# Reading the interface of a nematode lectin domain and its minibinder

A phenylalanine in a target loop offers a broad, oily ring amid a site rich in charged side chains. The target is a C-type lectin domain-containing protein from Steinernema hermaphroditum, and the binder is a 64-residue helical miniprotein.

Target sequence: MNNGATYLRFARVQGPVSSNILMGLMIWRYVLFSFLTLSALLAENASNSIVQNSDFWYVINPNHLSFEEAEQYCILLKGHLASIHSVSEQKLVKQLIKLHGFNKYYAARLGAVRLPNTTTFAWTDQSAWDFDDWQRTEPSVAEGEDTVTMFFGGWVAIDREENLISVCKVPASALRKAMKKLINND

Starting binder: MIELTREEKRELIRLSRSPGKPLTEYERELYKKLKRVLEETGDFSDIEEDYLEWLDEQIEKSEN

All structures and effects here are computed by comparing predicted complexes, not measured. Each round makes substitutions in the baseline, the best binder so far, and they carry forward only where stated.

## Helix 3 and the aromatic patch

Problem 1. Does Y51I, in helix 3, improve predicted affinity?

Solution. No, predicted affinity is steady. The binder's Y51 lies against target K104, Y106 and F152, while isoleucine reaches only F152. In this pose, a smaller hydrophobic group seems sufficient.

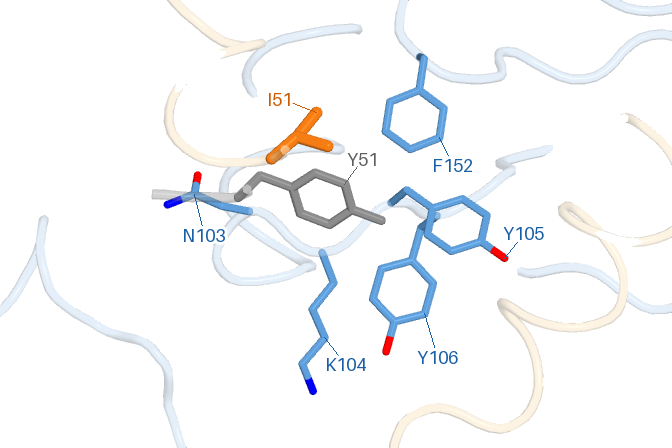
Y51I near target K104, Y106 and F152, with the old side chain gray, the new one orange and target residues blue. Each close-up shows one of several predicted models, with close polar atoms joined by dashes; the text goes by what most predictions agree on, which may be fewer bonds.

Problem 2. Does the Y31E, Y51R variant enhance modelled binding?

Solution. No, modelled binding is essentially unaltered. In helix 2, Y31 only grazes target Y106, whereas glutamate forms a salt bridge with target K104 and hydrogen-bonds to Y105. Arginine at 51 hydrogen-bonds to target Y106 but leaves F152 and K104. Gains and losses may cancel.

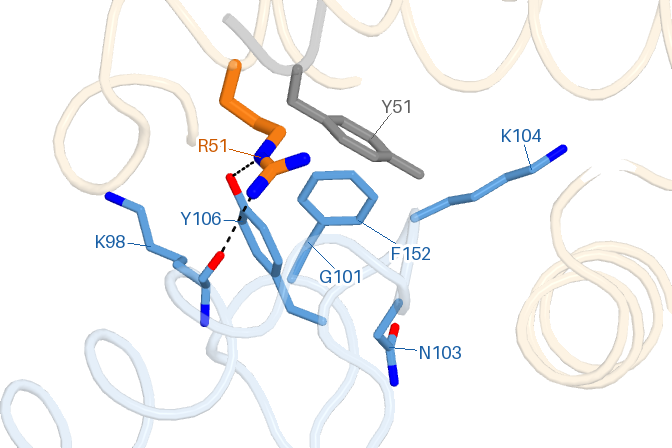
Y51R near target K104, Y106 and F152.

## The binder's N-terminal half and the target loops

Problem 3. Should E3T with K9Y be avoided?

Solution. No, the pair boosts predicted binding and becomes the baseline. In helix 1, K9 makes polar contacts with target Q135 and E138. Tyrosine instead spreads across target Q135, E138, F151 and V156 and hydrogen-bonds to the R136 backbone, suiting a surface that is part oily, part polar. In the N-terminal loop, T3 touches target R136 and T137, and the R136 salt bridge passes from binder E3 to E40. Neither substitution can be credited alone.

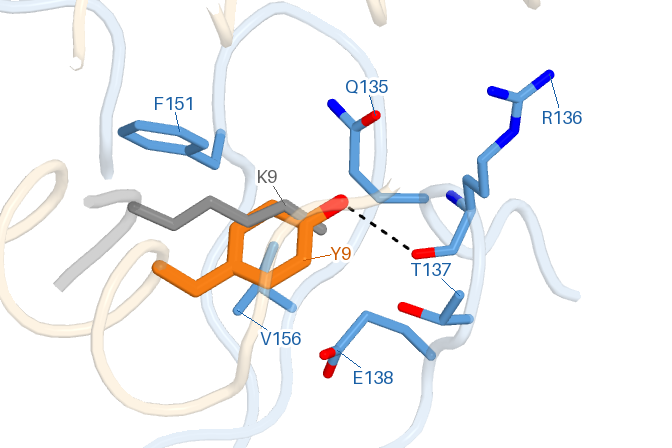
K9Y among target Q135, R136, E138, F151 and V156.

Problem 4. Does S16F with P19N improve predicted affinity?

Solution. No, predicted affinity drops sharply, and no reliable complex emerges. In the baseline, S16 in helix 1 touches target Y105, and P19 in the following loop touches target K104. Crowding by phenylalanine or loss of proline's rigidity could be responsible.

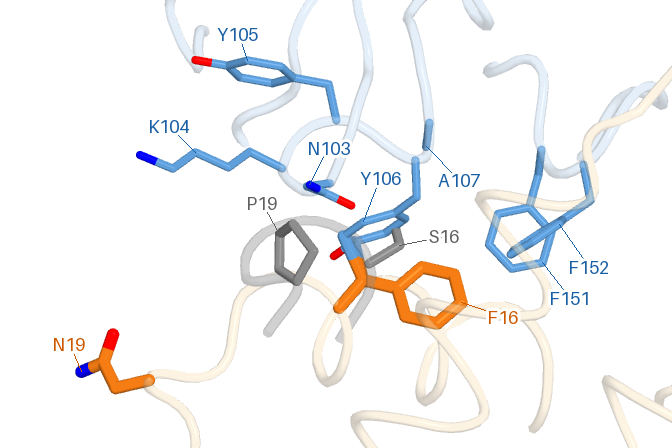
S16F and P19N near target K104, Y105 and Y106.

Problem 5. Does the P19G, Y51L variant enhance modelled binding?

Solution. No, it greatly reduces modelled binding, leaving the pose uncertain. Glycine may loosen the loop beside target K104, and leucine replaces a ring that now meets target Y106, F152 and G153. Their effects cannot be separated.

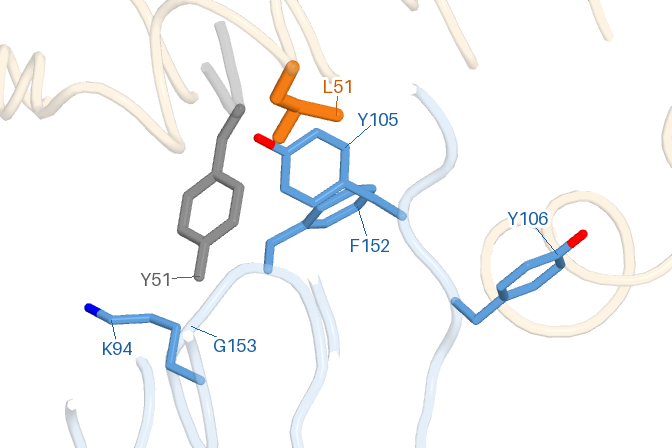
Y51L near target Y106, F152 and G153.

Problem 6. Should R6N with T41R be avoided?

Solution. No, the pair boosts predicted binding and joins the baseline. In helix 1, R6 pairs with target E145. The shorter asparagine instead hydrogen-bonds to target E138 and the T137 backbone, which binder L4 now also engages. In helix 2, position 41 trades contact with target R136 for a salt bridge to D133. Closer backbone pairing and the new charge match may both help.

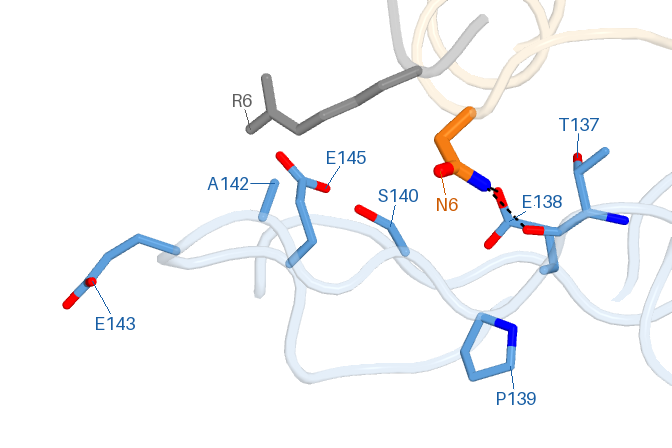
R6N near target T137, E138, S140 and E145.

## The hydrophobic center and its charged rim

Problem 7. Does L12A with L55A improve predicted affinity?

Solution. No, predicted affinity falls steeply, with no dependable docking. L12 in helix 1 covers target F151, and L55 in helix 3 covers target F152. Alanines are probably too short to shield these rings, though either substitution could dominate.

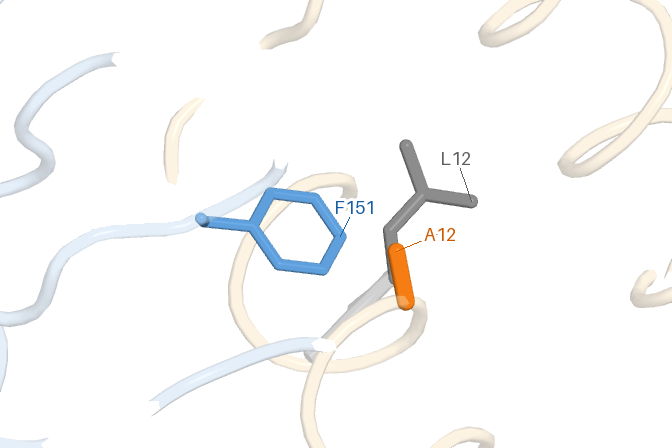
L12A beside target F151.

Problem 8. Does the N6L, Y51W variant enhance modelled binding?

Solution. No, modelled binding is far weaker and the binder's placement is unresolved. Leucine's side chain cannot make N6's hydrogen bonds to target T137 and E138, and tryptophan may be too bulky beside target F152 and G153.

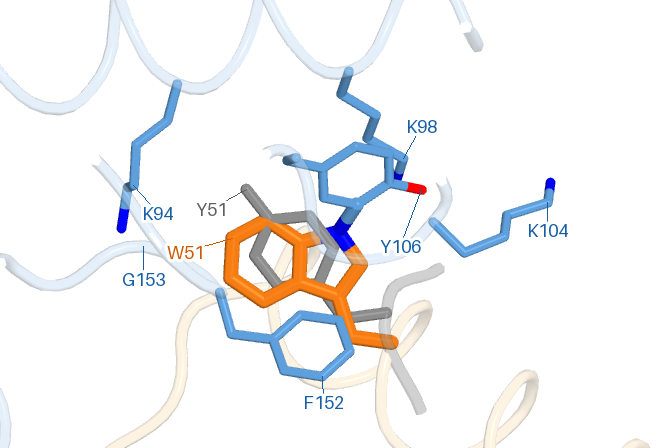
Y51W near target K94, Y106, F152 and G153.

Problem 9. Should R10M with L12M, both in helix 1, be avoided?

Solution. Yes, predicted binding drops sharply. M10 gives up arginine's salt bridge with target E145 and rests on I158 and E162, while binder N6 loses its bond to the target T137 backbone. M12 still touches target F151, so the lost charge is the likelier cause, though it is not tested alone.

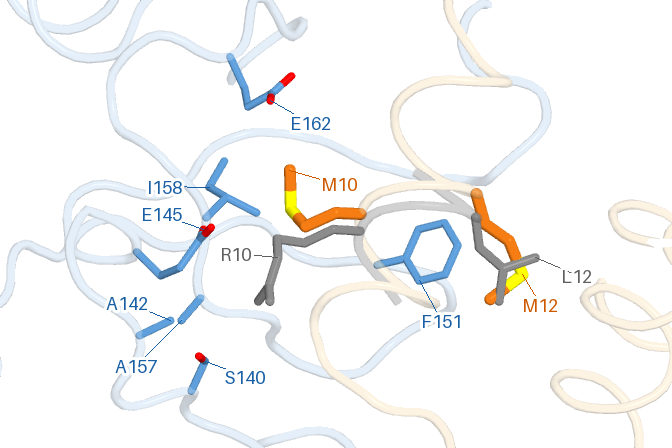
R10M and L12M near target E145, F151, I158 and E162.

Problem 10. Does Y51K improve predicted affinity?

Solution. No, predicted affinity drops greatly. Lysine keeps contact with target F152 and hydrogen-bonds to its backbone, but abandons K94, Y106 and G153. Binder Y9 also loses its bond to the target R136 backbone. Position 51 seems more demanding than in the starting pose, where it did not reach target G153.

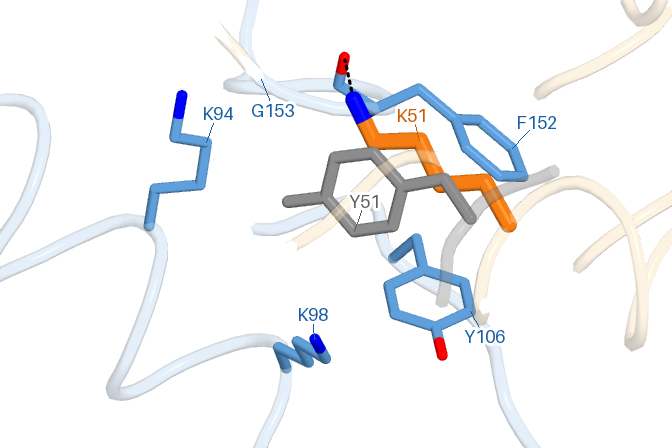
Y51K near target K94, Y106, F152 and G153.

Problem 11. Does the R41P variant enhance modelled binding?

Solution. No, it reduces modelled binding. The salt bridge to target D133 disappears, and proline finds no lasting partner. Binder P19 and I47 also lose contact with target K104 and Q95, respectively, so proline may disturb helix 2 besides removing a charge.

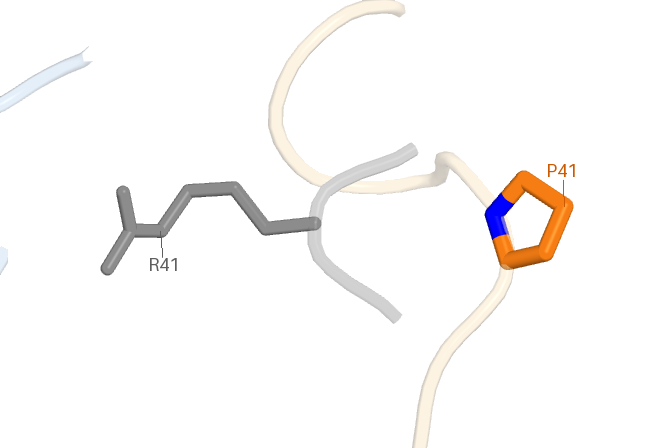
R41P, with the old binder laid onto the new pose and no target residue close enough to draw.

Problem 12. Should R10K be avoided?

Solution. No, it boosts predicted binding and enters the baseline. Arginine pairs with target E145, while lysine bridges both E138 and E145, leans on V156 and hydrogen-bonds to the A157 backbone. Its compact charged tip apparently fits this acidic niche better.

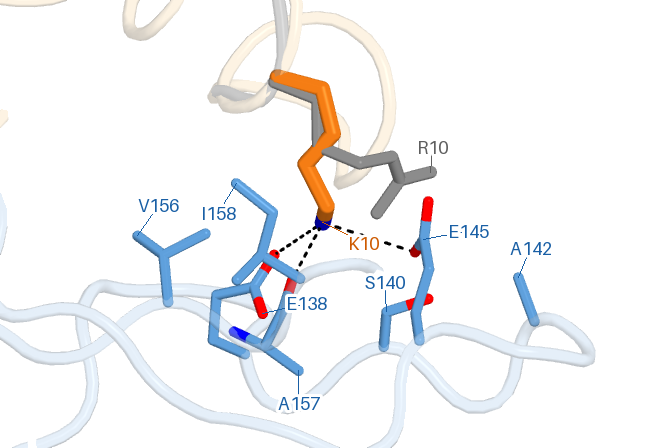
R10K among target E138, E145, V156 and A157.

Problem 13. Does L34V with R41P, both in helix 2, improve predicted affinity?

Solution. No, predicted affinity plunges, and no trustworthy pose is found. L34 spans target F151 and F152, which valine may be too short to do. R41 engages target D133 and the W134 backbone, and replacing it with proline is already unfavorable in round 11.

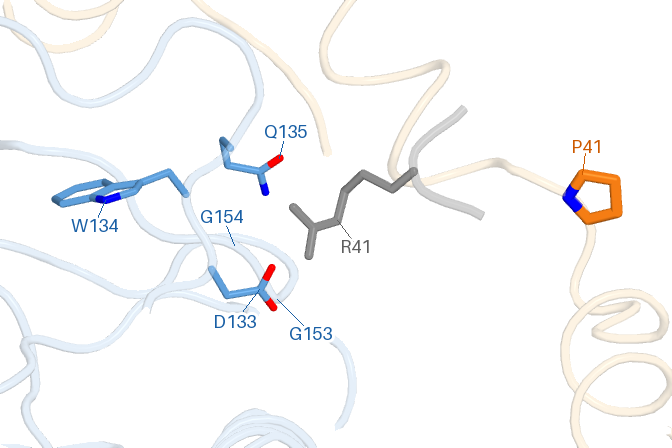
R41P near target D133 and W134, with the variant laid onto the earlier design's pose.

## The flanks of helices 1 and 3

Problem 14. Does the N6R, Y51I variant enhance modelled binding?

Solution. No, it strongly reduces modelled binding. Arginine gains salt bridges to target E138 and E145, but binder positions 4 and 6 both release the target T137 backbone. Isoleucine keeps target F152 while losing Y106 and a hydrogen bond to the G153 backbone. Y51I is neutral in round 1, but both the baseline and the accompanying substitution differ here.

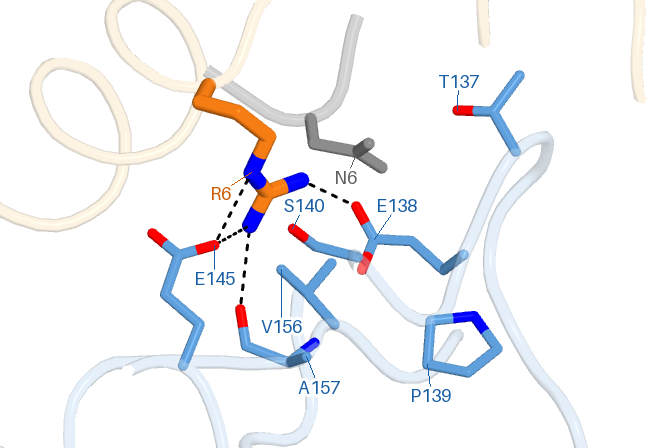
N6R near target T137, E138, E145 and A157.

Problem 15. Should I47F with E48S, both in helix 3, be avoided?

Solution. Yes, predicted binding drops sharply. Phenylalanine meets the same target residues as isoleucine: K94, Q95 and K98. Serine forfeits the salt bridge with target K94, and binder Y51 loses its bond to the target G153 backbone. Lost charge or added bulk may shift the helix.

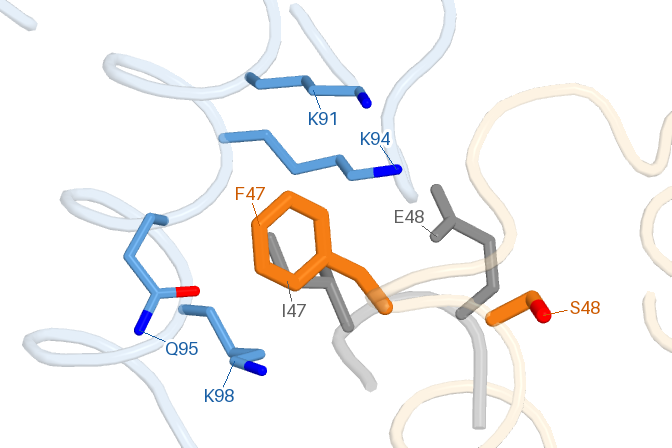
I47F and E48S near target K94, Q95 and K98.

Problem 16. Does M1S with E7V improve predicted affinity?

Solution. No, predicted affinity is steady. At the N-terminus, serine only brushes target R136, where methionine rests against it. In helix 1, valine removes a negative charge near target E145. That relief may be offset as binder K10 loses its links to target E138 and A157, and binder N6 switches from the target T137 backbone to A157.

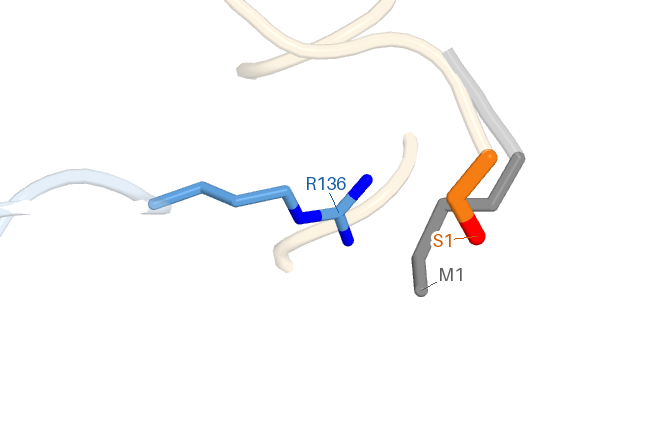
M1S beside target R136.

Problem 17. Does the R14Y variant, in helix 1, enhance modelled binding?

Solution. No, modelled binding is about the same. The salt bridge to target E162 goes, and tyrosine makes no persistent contact. Binder R17 also pairs with target E162 in the baseline, perhaps making R14 dispensable.

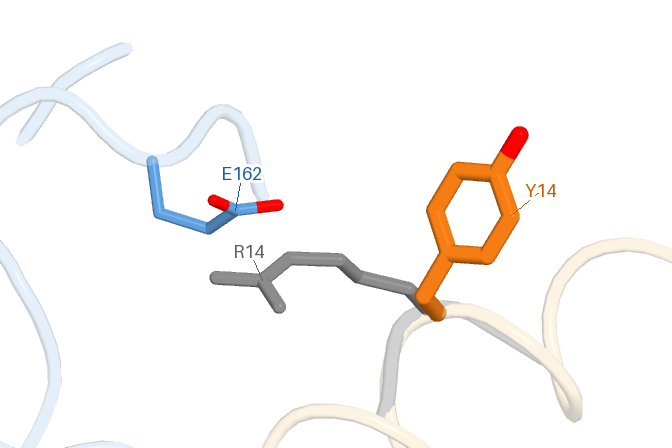
R14Y near target E162.

Problem 18. Should Y51F be avoided?

Solution. Yes, predicted binding drops greatly. The ring still meets target Y106 and F152 and adds K94 and K98, but loses its contact and backbone hydrogen bond with G153. The hydroxyl probably anchors the ring in this pose.

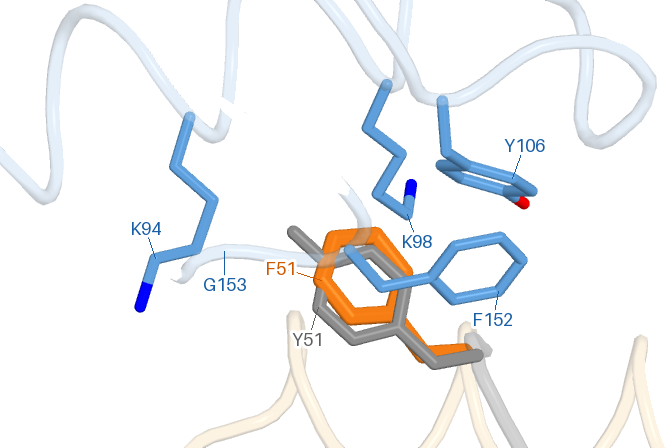
Y51F near target K94, K98, Y106, F152 and G153.

## The whole interface

The best design is the baseline from round 12, carrying E3T, R6N, K9Y, R10K and T41R. Its interface is modelled with confidence, and it is predicted to bind far better than the start.

Final binder: MITLTNEEYKELIRLSRSPGKPLTEYERELYKKLKRVLEERGDFSDIEEDYLEWLDEQIEKSEN

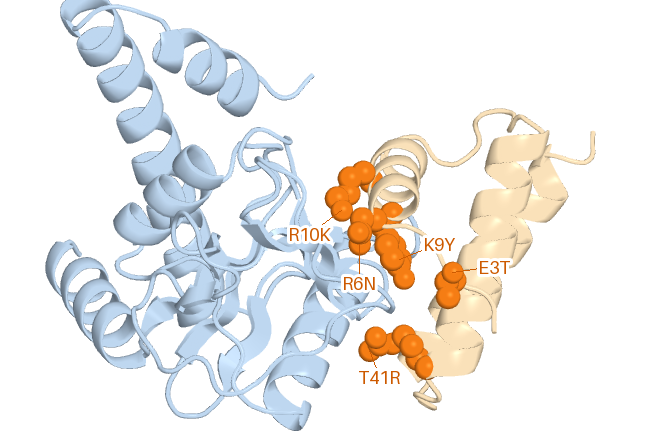
The final complex, with the target pale blue, the binder pale orange and side chains that differ from the start as orange spheres.

The predictions favor covering target F151 and F152 with sizeable hydrophobic side chains, supplied by binder Y9, L12, I13, L34, L38, W54 and L55. Once the pose brings binder position 51 against target G153, they favor tyrosine there, for both its ring and its hydroxyl.

Around that center, they favor lysine at binder position 10, between target E138 and E145, and arginine at 41, facing target D133. Binder T3, N6 and Y9 against the target's R136–E138 loop, and E48 opposite target K94, are also favored, although that evidence comes from paired substitutions. Binder positions 1, 7 and 14 appear tolerant.

The predictions argue against proline at binder position 41 and against lysine or phenylalanine at 51. Less conclusively, they discourage shrinking the leucines over the target's rings, removing the charge at 10 or 48, and replacing P19.